The target is a bacterial transcription regulator PadR N-terminal domain-containing protein.

Target sequence: MPGGPGLRQGRGGGHRKMFFLQSCLLVLLHREPGYGYSLMSGLQEFGFEAGQMDISILYRVLRDLEAAQLVSSAWDENSLGPKRRVYTITALGEAHLADWMQSLRQRRRQIETLETAYDTVTHSD

Starting minibinder sequence: MSKLERIKEKVEEFLREKEEEVEKLRRFFEEYGPKASKERIMDEIFDFGYDVFTLKMDLEDDIEDILEEED

Every structure and every verdict on binding here comes from computation rather than measurement.

## Round 1: Phe46→Tyr

What happens when Phe46→Tyr adds a hydroxyl to a ring on the binder's second helix?

Prediction: The mutation is very harmful. Phe46 nestles among the target's Gly36, Ile55, Leu58, Tyr59 and Leu62, whereas the tyrosine variant cannot be placed reliably. This largely nonpolar pocket may offer a hydroxyl neither room nor a partner. The starting design remains the current lead.

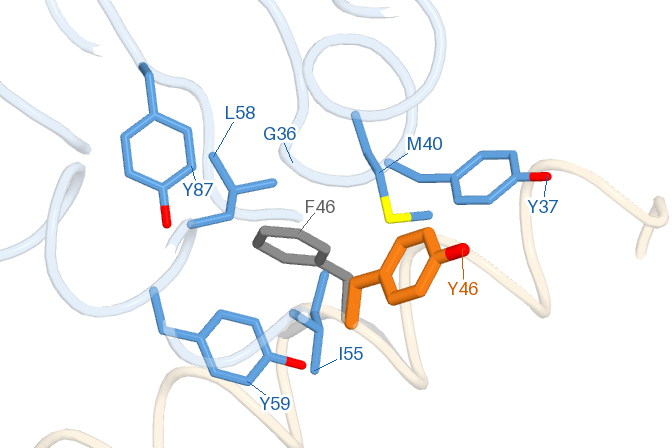
Phe46→Tyr is overlaid on the earlier pose near target Gly36, Ile55, Leu58 and Tyr59, with the old side chain gray, the new one orange and target residues blue. Dashes in these pictures mark polar contacts in a single prediction; the description keeps to bonds found in a majority of the models.

## Round 2: Phe46→Asn

How does a small amide fare at the same position, with Phe46→Asn?

Prediction: This too is very harmful and is discarded. No trustworthy pose emerges, but asparagine presumably cannot fill the space beside the target's Ile55, Leu58 and Leu62. Together, the two substitutions suggest a pocket sensitive to both shape and polarity.

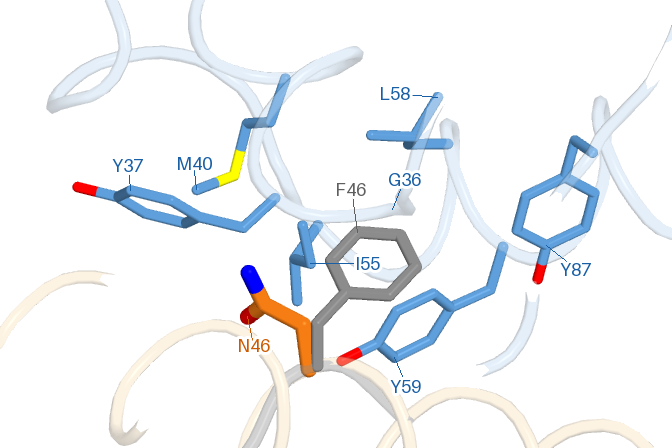
Phe46→Asn is overlaid on the earlier pose beside target Gly36, Ile55, Leu58 and Tyr59.

## Round 3: Asp61→Tyr

What does Asp61→Tyr do by trading a charge for a ring farther along the second helix?

Prediction: The swap is harmless but brings no gain, so the current lead stands. Asp61 forms a salt bridge with the target's Arg63, while tyrosine finds no lasting partner. That bridge appears dispensable.

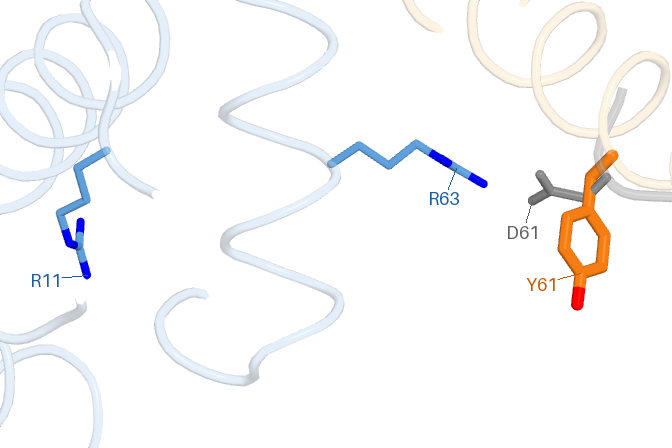
Asp61→Tyr is shown with target Arg11 and Arg63.

## Round 4: Glu39→Pro

What follows when Glu39→Pro puts a proline early in the binder's second helix?

Prediction: The effect is neutral, and Glu39 stays. Either residue only grazes the target's Tyr37. Proline often disrupts helices, but it is more easily accommodated near their start, which may apply here.

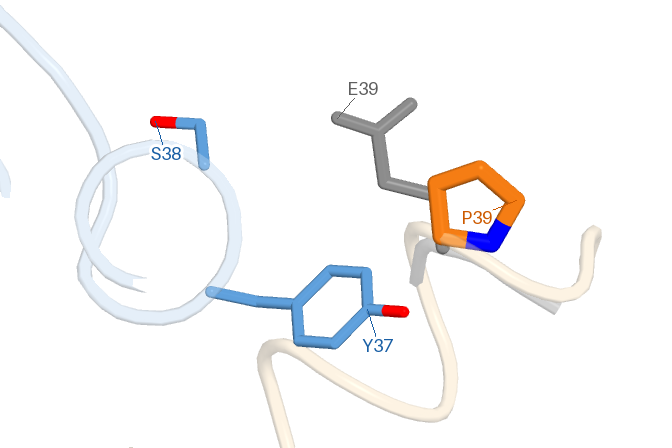
Glu39→Pro appears beside target Tyr37 and Ser38.

## Round 5: Met42→Leu + Tyr50→His

How does the second helix respond to the paired mutations Met42→Leu + Tyr50→His?

Prediction: Together they are harmful, and neither is kept. In the current lead, Met42 rests on the target's Tyr37, and Tyr50 lies against its Tyr59, Arg63 and Arg85. The variant has no dependable pose. Branched leucine or the smaller histidine ring might fit less well, but their effects cannot be separated.

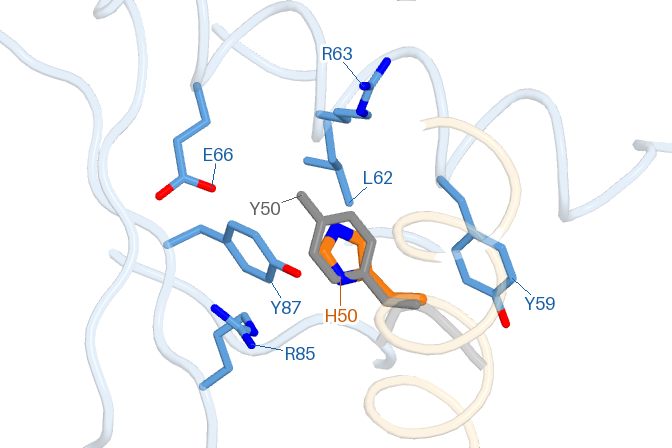
Tyr50→His is shown among target Tyr59, Leu62, Arg63 and Arg85.

## Round 6: Arg40→Phe

Does it matter if Arg40→Phe replaces a positive charge on the second helix with a nonpolar ring?

Prediction: It is harmless, with no advantage, and is not adopted. Arg40 hydrogen-bonds to the target's backbone at Pro82 and Lys83 but sits near the like charge of target Arg84. Phenylalanine leans on Pro82 and Arg84, and the binder's Asp47 gains contact with target Trp75. Lost hydrogen bonds may be offset by packing and relief from repulsion.

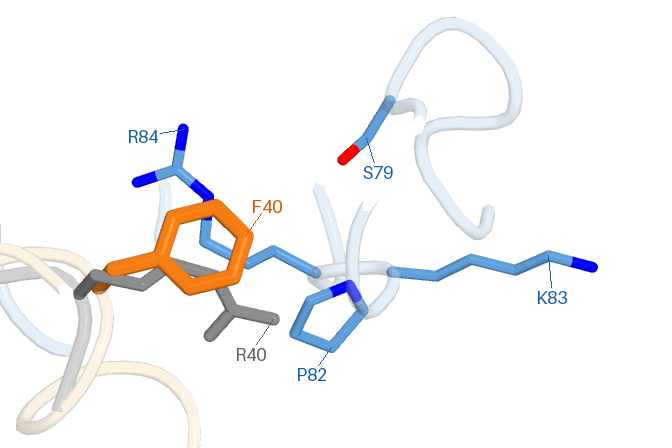
Arg40→Phe is drawn with target Pro82, Lys83 and Arg84.

## Round 7: Tyr50→Phe

What comes of removing a hydroxyl midway along the second helix with Tyr50→Phe?

Prediction: Little changes, and this harmless mutation is left behind. Both rings touch the target's Tyr59 and Arg63, with phenylalanine exchanging contact with Arg85 for Leu62. The ring seems to do most of the work.

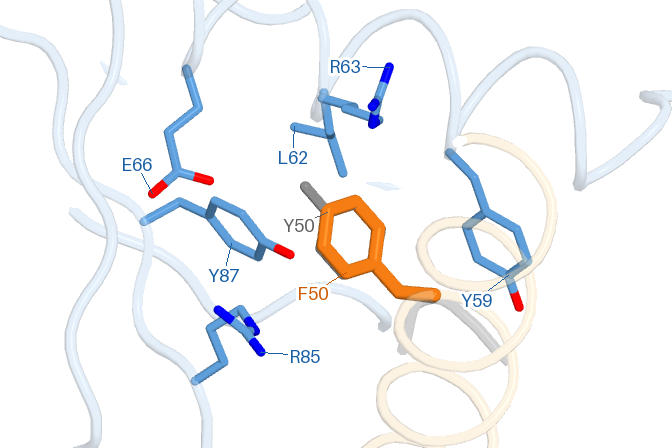
Tyr50→Phe appears among target Tyr59, Leu62, Arg63 and Arg85.

## Round 8: Met42→Phe

What if Met42→Phe turns a flexible side chain on the second helix into a rigid ring?

Prediction: The mutation is helpful and enters the current lead. Methionine lies against only the target's Tyr37, whereas phenylalanine also reaches Gly36 and Met40. The binder's Asp43 gains a hydrogen bond to the backbone of target Gly36, although some packing elsewhere is lost, including that of binder Phe53 on target Ser56. The broader side chain probably covers this patch more fully.

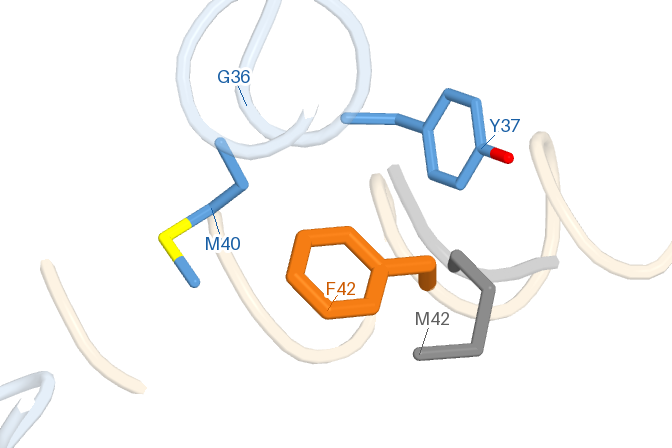
Met42→Phe is shown against target Gly36, Tyr37 and Met40.

## Round 9: Asp43→Glu

Next door, what is the effect of Asp43→Glu, which keeps the charge and adds a carbon?

Prediction: The longer acid is harmful, so Asp43 stays. Aspartate hydrogen-bonds to the target's backbone at Gly36 and Tyr37 while forming a salt bridge with its Arg84. Glutamate shifts the hydrogen bonds to Tyr37 and Ser38 and loses the bridge, and the binder's Phe42 loses touch with target Gly36 and Met40. Reach appears to matter here even when charge is preserved.

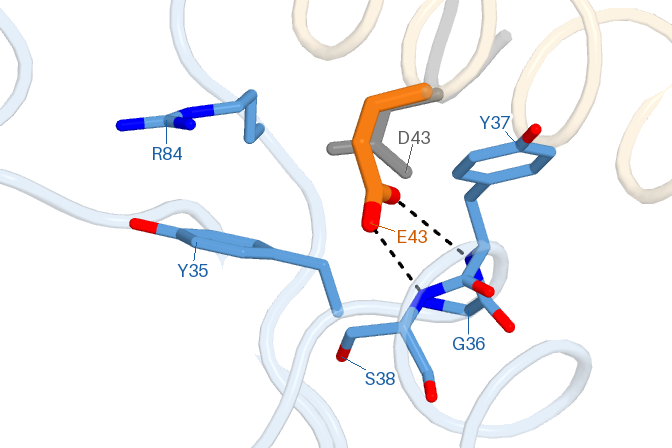
Asp43→Glu is drawn with target Gly36, Tyr37, Ser38 and Arg84.

## Round 10: Phe28→Tyr

How does an added hydroxyl fare on the binder's first helix, with Phe28→Tyr?

Prediction: Here it is harmless, though no improvement, and Phe28 is retained. Either ring rests on Pro82 in a target loop, so the hydroxyl seems to add little. The binder's Arg40 loses its packing on Pro82 and its hydrogen bond to the backbone of target Lys83, at no evident net cost.

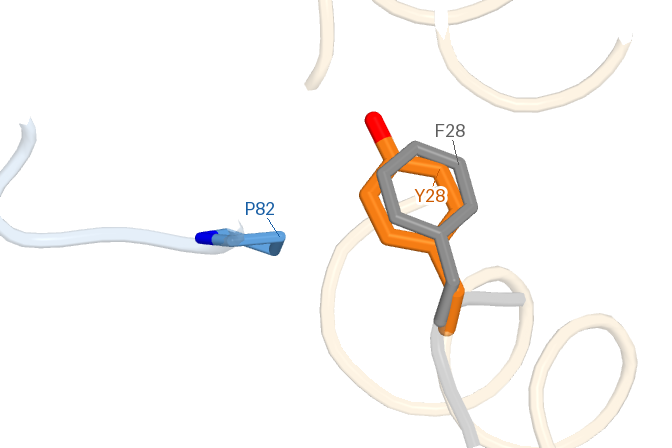
Phe28→Tyr appears next to target Pro82.

## Round 11: Phe53→Asp

What happens when Phe53→Asp puts an acid in place of a ring on the second helix?

Prediction: The exchange is harmful and is dropped. Phe53 spans the target's Tyr59, Arg60 and Arg63. Aspartate still touches Tyr59 and forms a salt bridge with Arg63, but the binder's Asp58 and Asp61 lose their own bridges to that arginine. The hydrogen bond from the binder's Phe46 backbone to Tyr59 also disappears. A new charge pair apparently cannot repay these losses.

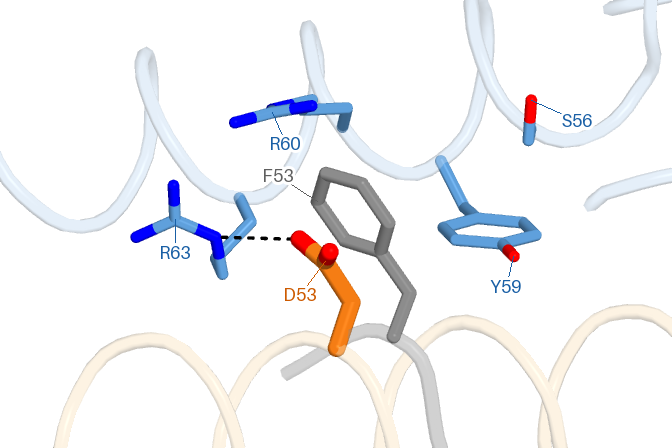
Phe53→Asp is shown with target Tyr59, Arg60 and Arg63.

## Round 12: Thr54→Asn

One position along, what does Thr54→Asn do by swapping one small polar residue for another?

Prediction: It is very helpful, and the variant becomes the current lead. Threonine only brushes the target's Arg63, while asparagine hydrogen-bonds to it. The binder's Tyr50 also gains a hydrogen bond to that arginine's backbone. The amide probably carries an acceptor just far enough to meet Arg63.

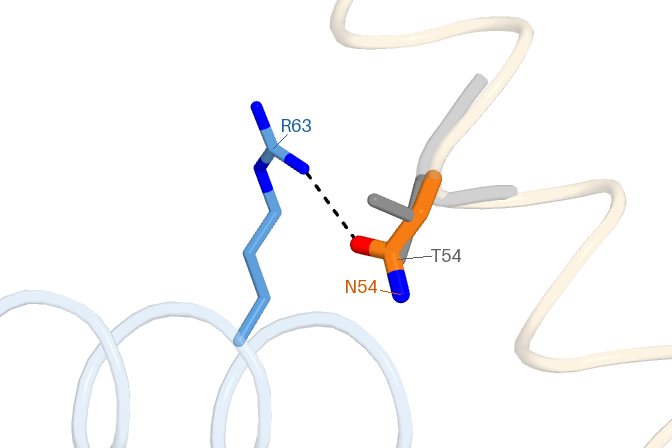
Thr54→Asn is drawn beside target Arg63.

## Round 13: Phe53→Leu

How does the binder fare with Phe53→Leu, which keeps the position nonpolar?

Prediction: Leucine is very harmful, and Phe53 stays. Contact with the target's Tyr59 survives, but the side chain no longer reaches Arg60 or Arg63. Hydrogen bonds from binder Phe46 and Tyr50 to the target vanish, although binder Asn54 gains packing against Arg63. Considered with the aspartate result, this suggests a need for a broad, flat ring along the arginines.

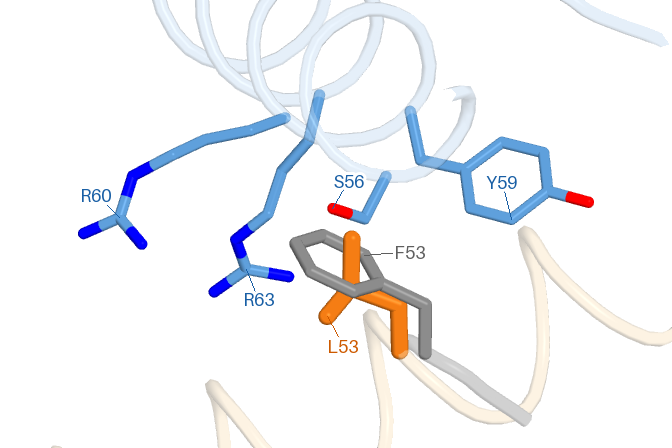
Phe53→Leu appears with target Tyr59, Arg60 and Arg63.

## Round 14: Glu17→Lys

What results when Glu17→Lys reverses a charge on the binder's first helix?

Prediction: The reversal is harmless and leaves the current lead in place. Neither residue makes sustained contact with the target, which likely explains the lack of effect.

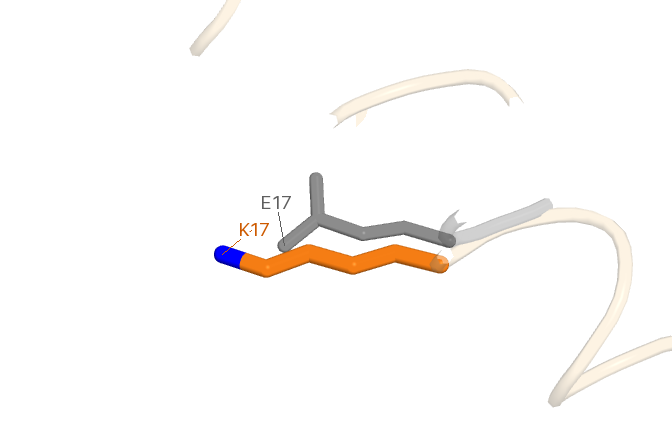
Glu17→Lys is shown with no target residue near enough to draw.

## Round 15: Tyr32→Trp + Glu44→Ala

What do Tyr32→Trp + Glu44→Ala do by enlarging a ring on the first helix and trimming an acid on the second?

Prediction: The pair is helpful, and both join the current lead. Tyr32 touches the target's Pro82, and tryptophan covers Gly81 as well. Glu44 only skims target Pro82 and Lys83, and alanine makes no stable contact. Elsewhere, binder Glu39 gains a salt bridge with target Arg84 and binder Tyr50 a hydrogen bond to the backbone of target Leu62, while binder Arg40 loses its bond to Lys83. Wider coverage of the loop may contribute, but neither mutation can be credited alone.

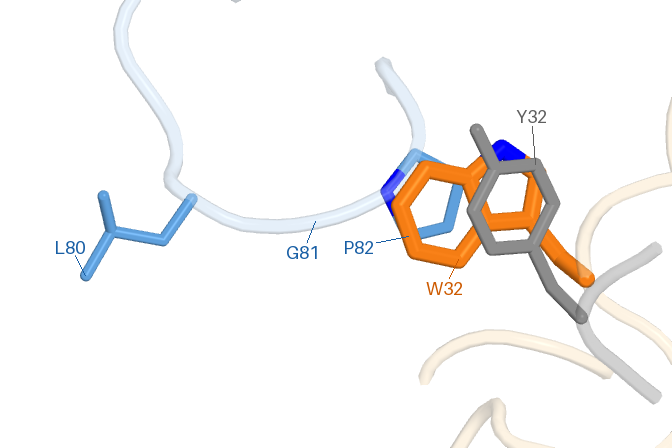
Tyr32→Trp is drawn beside target Leu80, Gly81 and Pro82.

## Round 16: Tyr50→Phe

With the interface around it now altered, how does Tyr50→Phe turn out?

Prediction: Once more it is harmless without being an advance, so Tyr50 remains. Tyrosine now hydrogen-bonds to the target's Glu66 and to its backbone at Leu62 and Arg63. Phenylalanine gives these up but keeps the packing against target Tyr59, Leu62, Arg63, Arg85 and Tyr87. The bonds may add little because a hydroxyl must shed water to form them.

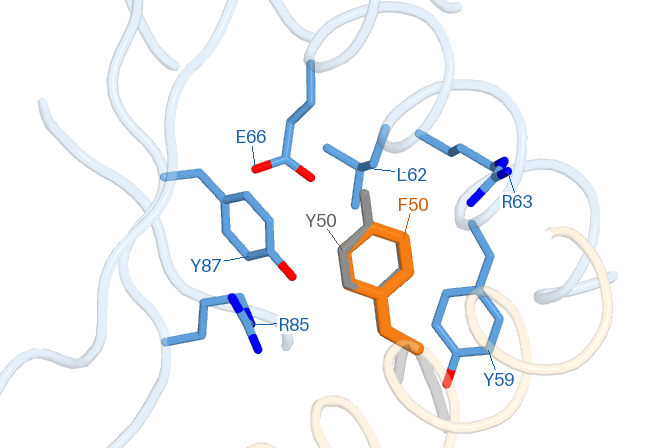
Tyr50→Phe is shown amid target Tyr59, Leu62, Arg63, Glu66, Arg85 and Tyr87.

## Round 17: Glu64→Phe

What does Glu64→Phe do by placing a ring late in the binder's second helix?

Prediction: The outcome is neutral, and the mutation is not kept. Neither side chain settles against the target, so the added nonpolar surface presumably goes unused.

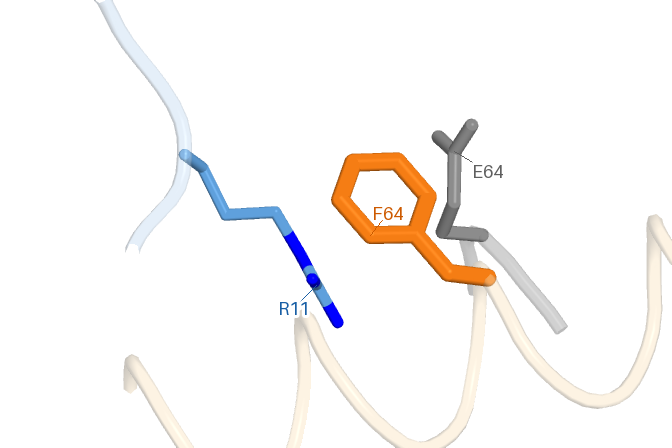
Glu64→Phe appears with target Arg11.

## Round 18: Arg40→Tyr

How does a polar aromatic residue compare with the binder's arginine in Arg40→Tyr?

Prediction: The two are about level, making the mutation harmless, and Arg40 stays. Arginine hydrogen-bonds to the target's Ser79 and Pro82 backbone and lies against Pro82 and Arg84. Tyrosine loses those bonds, keeps the packing and adds target Gly81. As with phenylalanine, removing a positive charge near Arg84 may balance the loss.

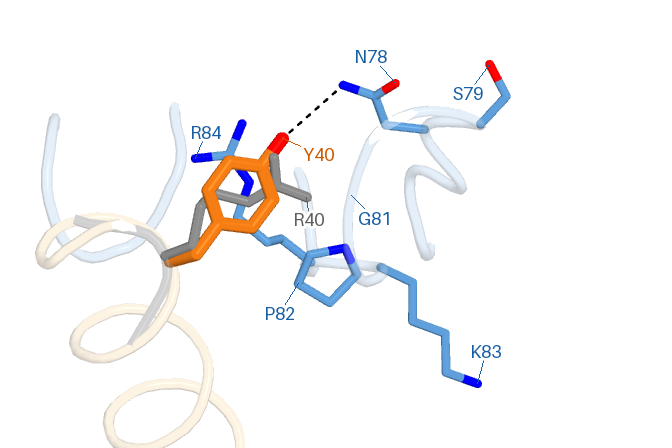
Arg40→Tyr is drawn with target Ser79, Gly81, Pro82 and Arg84.

## What the predictions favor

The best design overall carries Tyr32→Trp + Met42→Phe + Glu44→Ala + Thr54→Asn and is predicted to bind far better than the starting one.

Final sequence: MSKLERIKEKVEEFLREKEEEVEKLRRFFEEWGPKASKERIFDAIFDFGYDVFNLKMDLEDDIEDILEEED

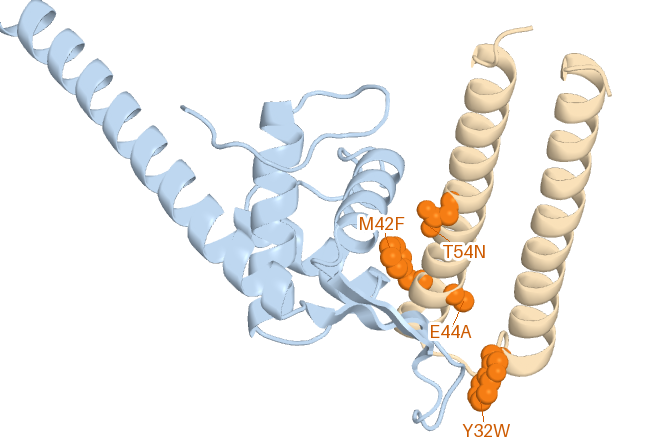
The whole final complex shows the target in pale blue, the binder in pale orange and the side chains that differ from the start as orange spheres.

The predictions favor a row of aromatic side chains along the binder's second helix. Phe42 covers the target's Gly36, Tyr37 and Met40, and Phe46 fills the pocket lined by its Ile55, Leu58, Tyr59 and Leu62. Tyrosine or phenylalanine at binder position 50, together with Phe53, lies along target Tyr59 and the nearby arginines.

Around those rings, they favor polar groups of suitable reach: binder Asp43 for the target's Gly36 and Tyr37 backbone and its Arg84, and binder Asn54 for its Arg63. Near the target's Pro82 loop, binder Trp32 and Ala44 are favored as a pair. Binder Asp47 and Asp51 meet target Arg85, and binder Asp58 meets target Arg63, but their importance is untested.

The changes to avoid in the binder, by these predictions, are adding polarity at position 46, removing the ring at 53, lengthening the acid at 43, and combining Leu42 with His50. Positions 17, 28, 39, 40, 61 and 64 accept the substitutions tried, with no predicted gain.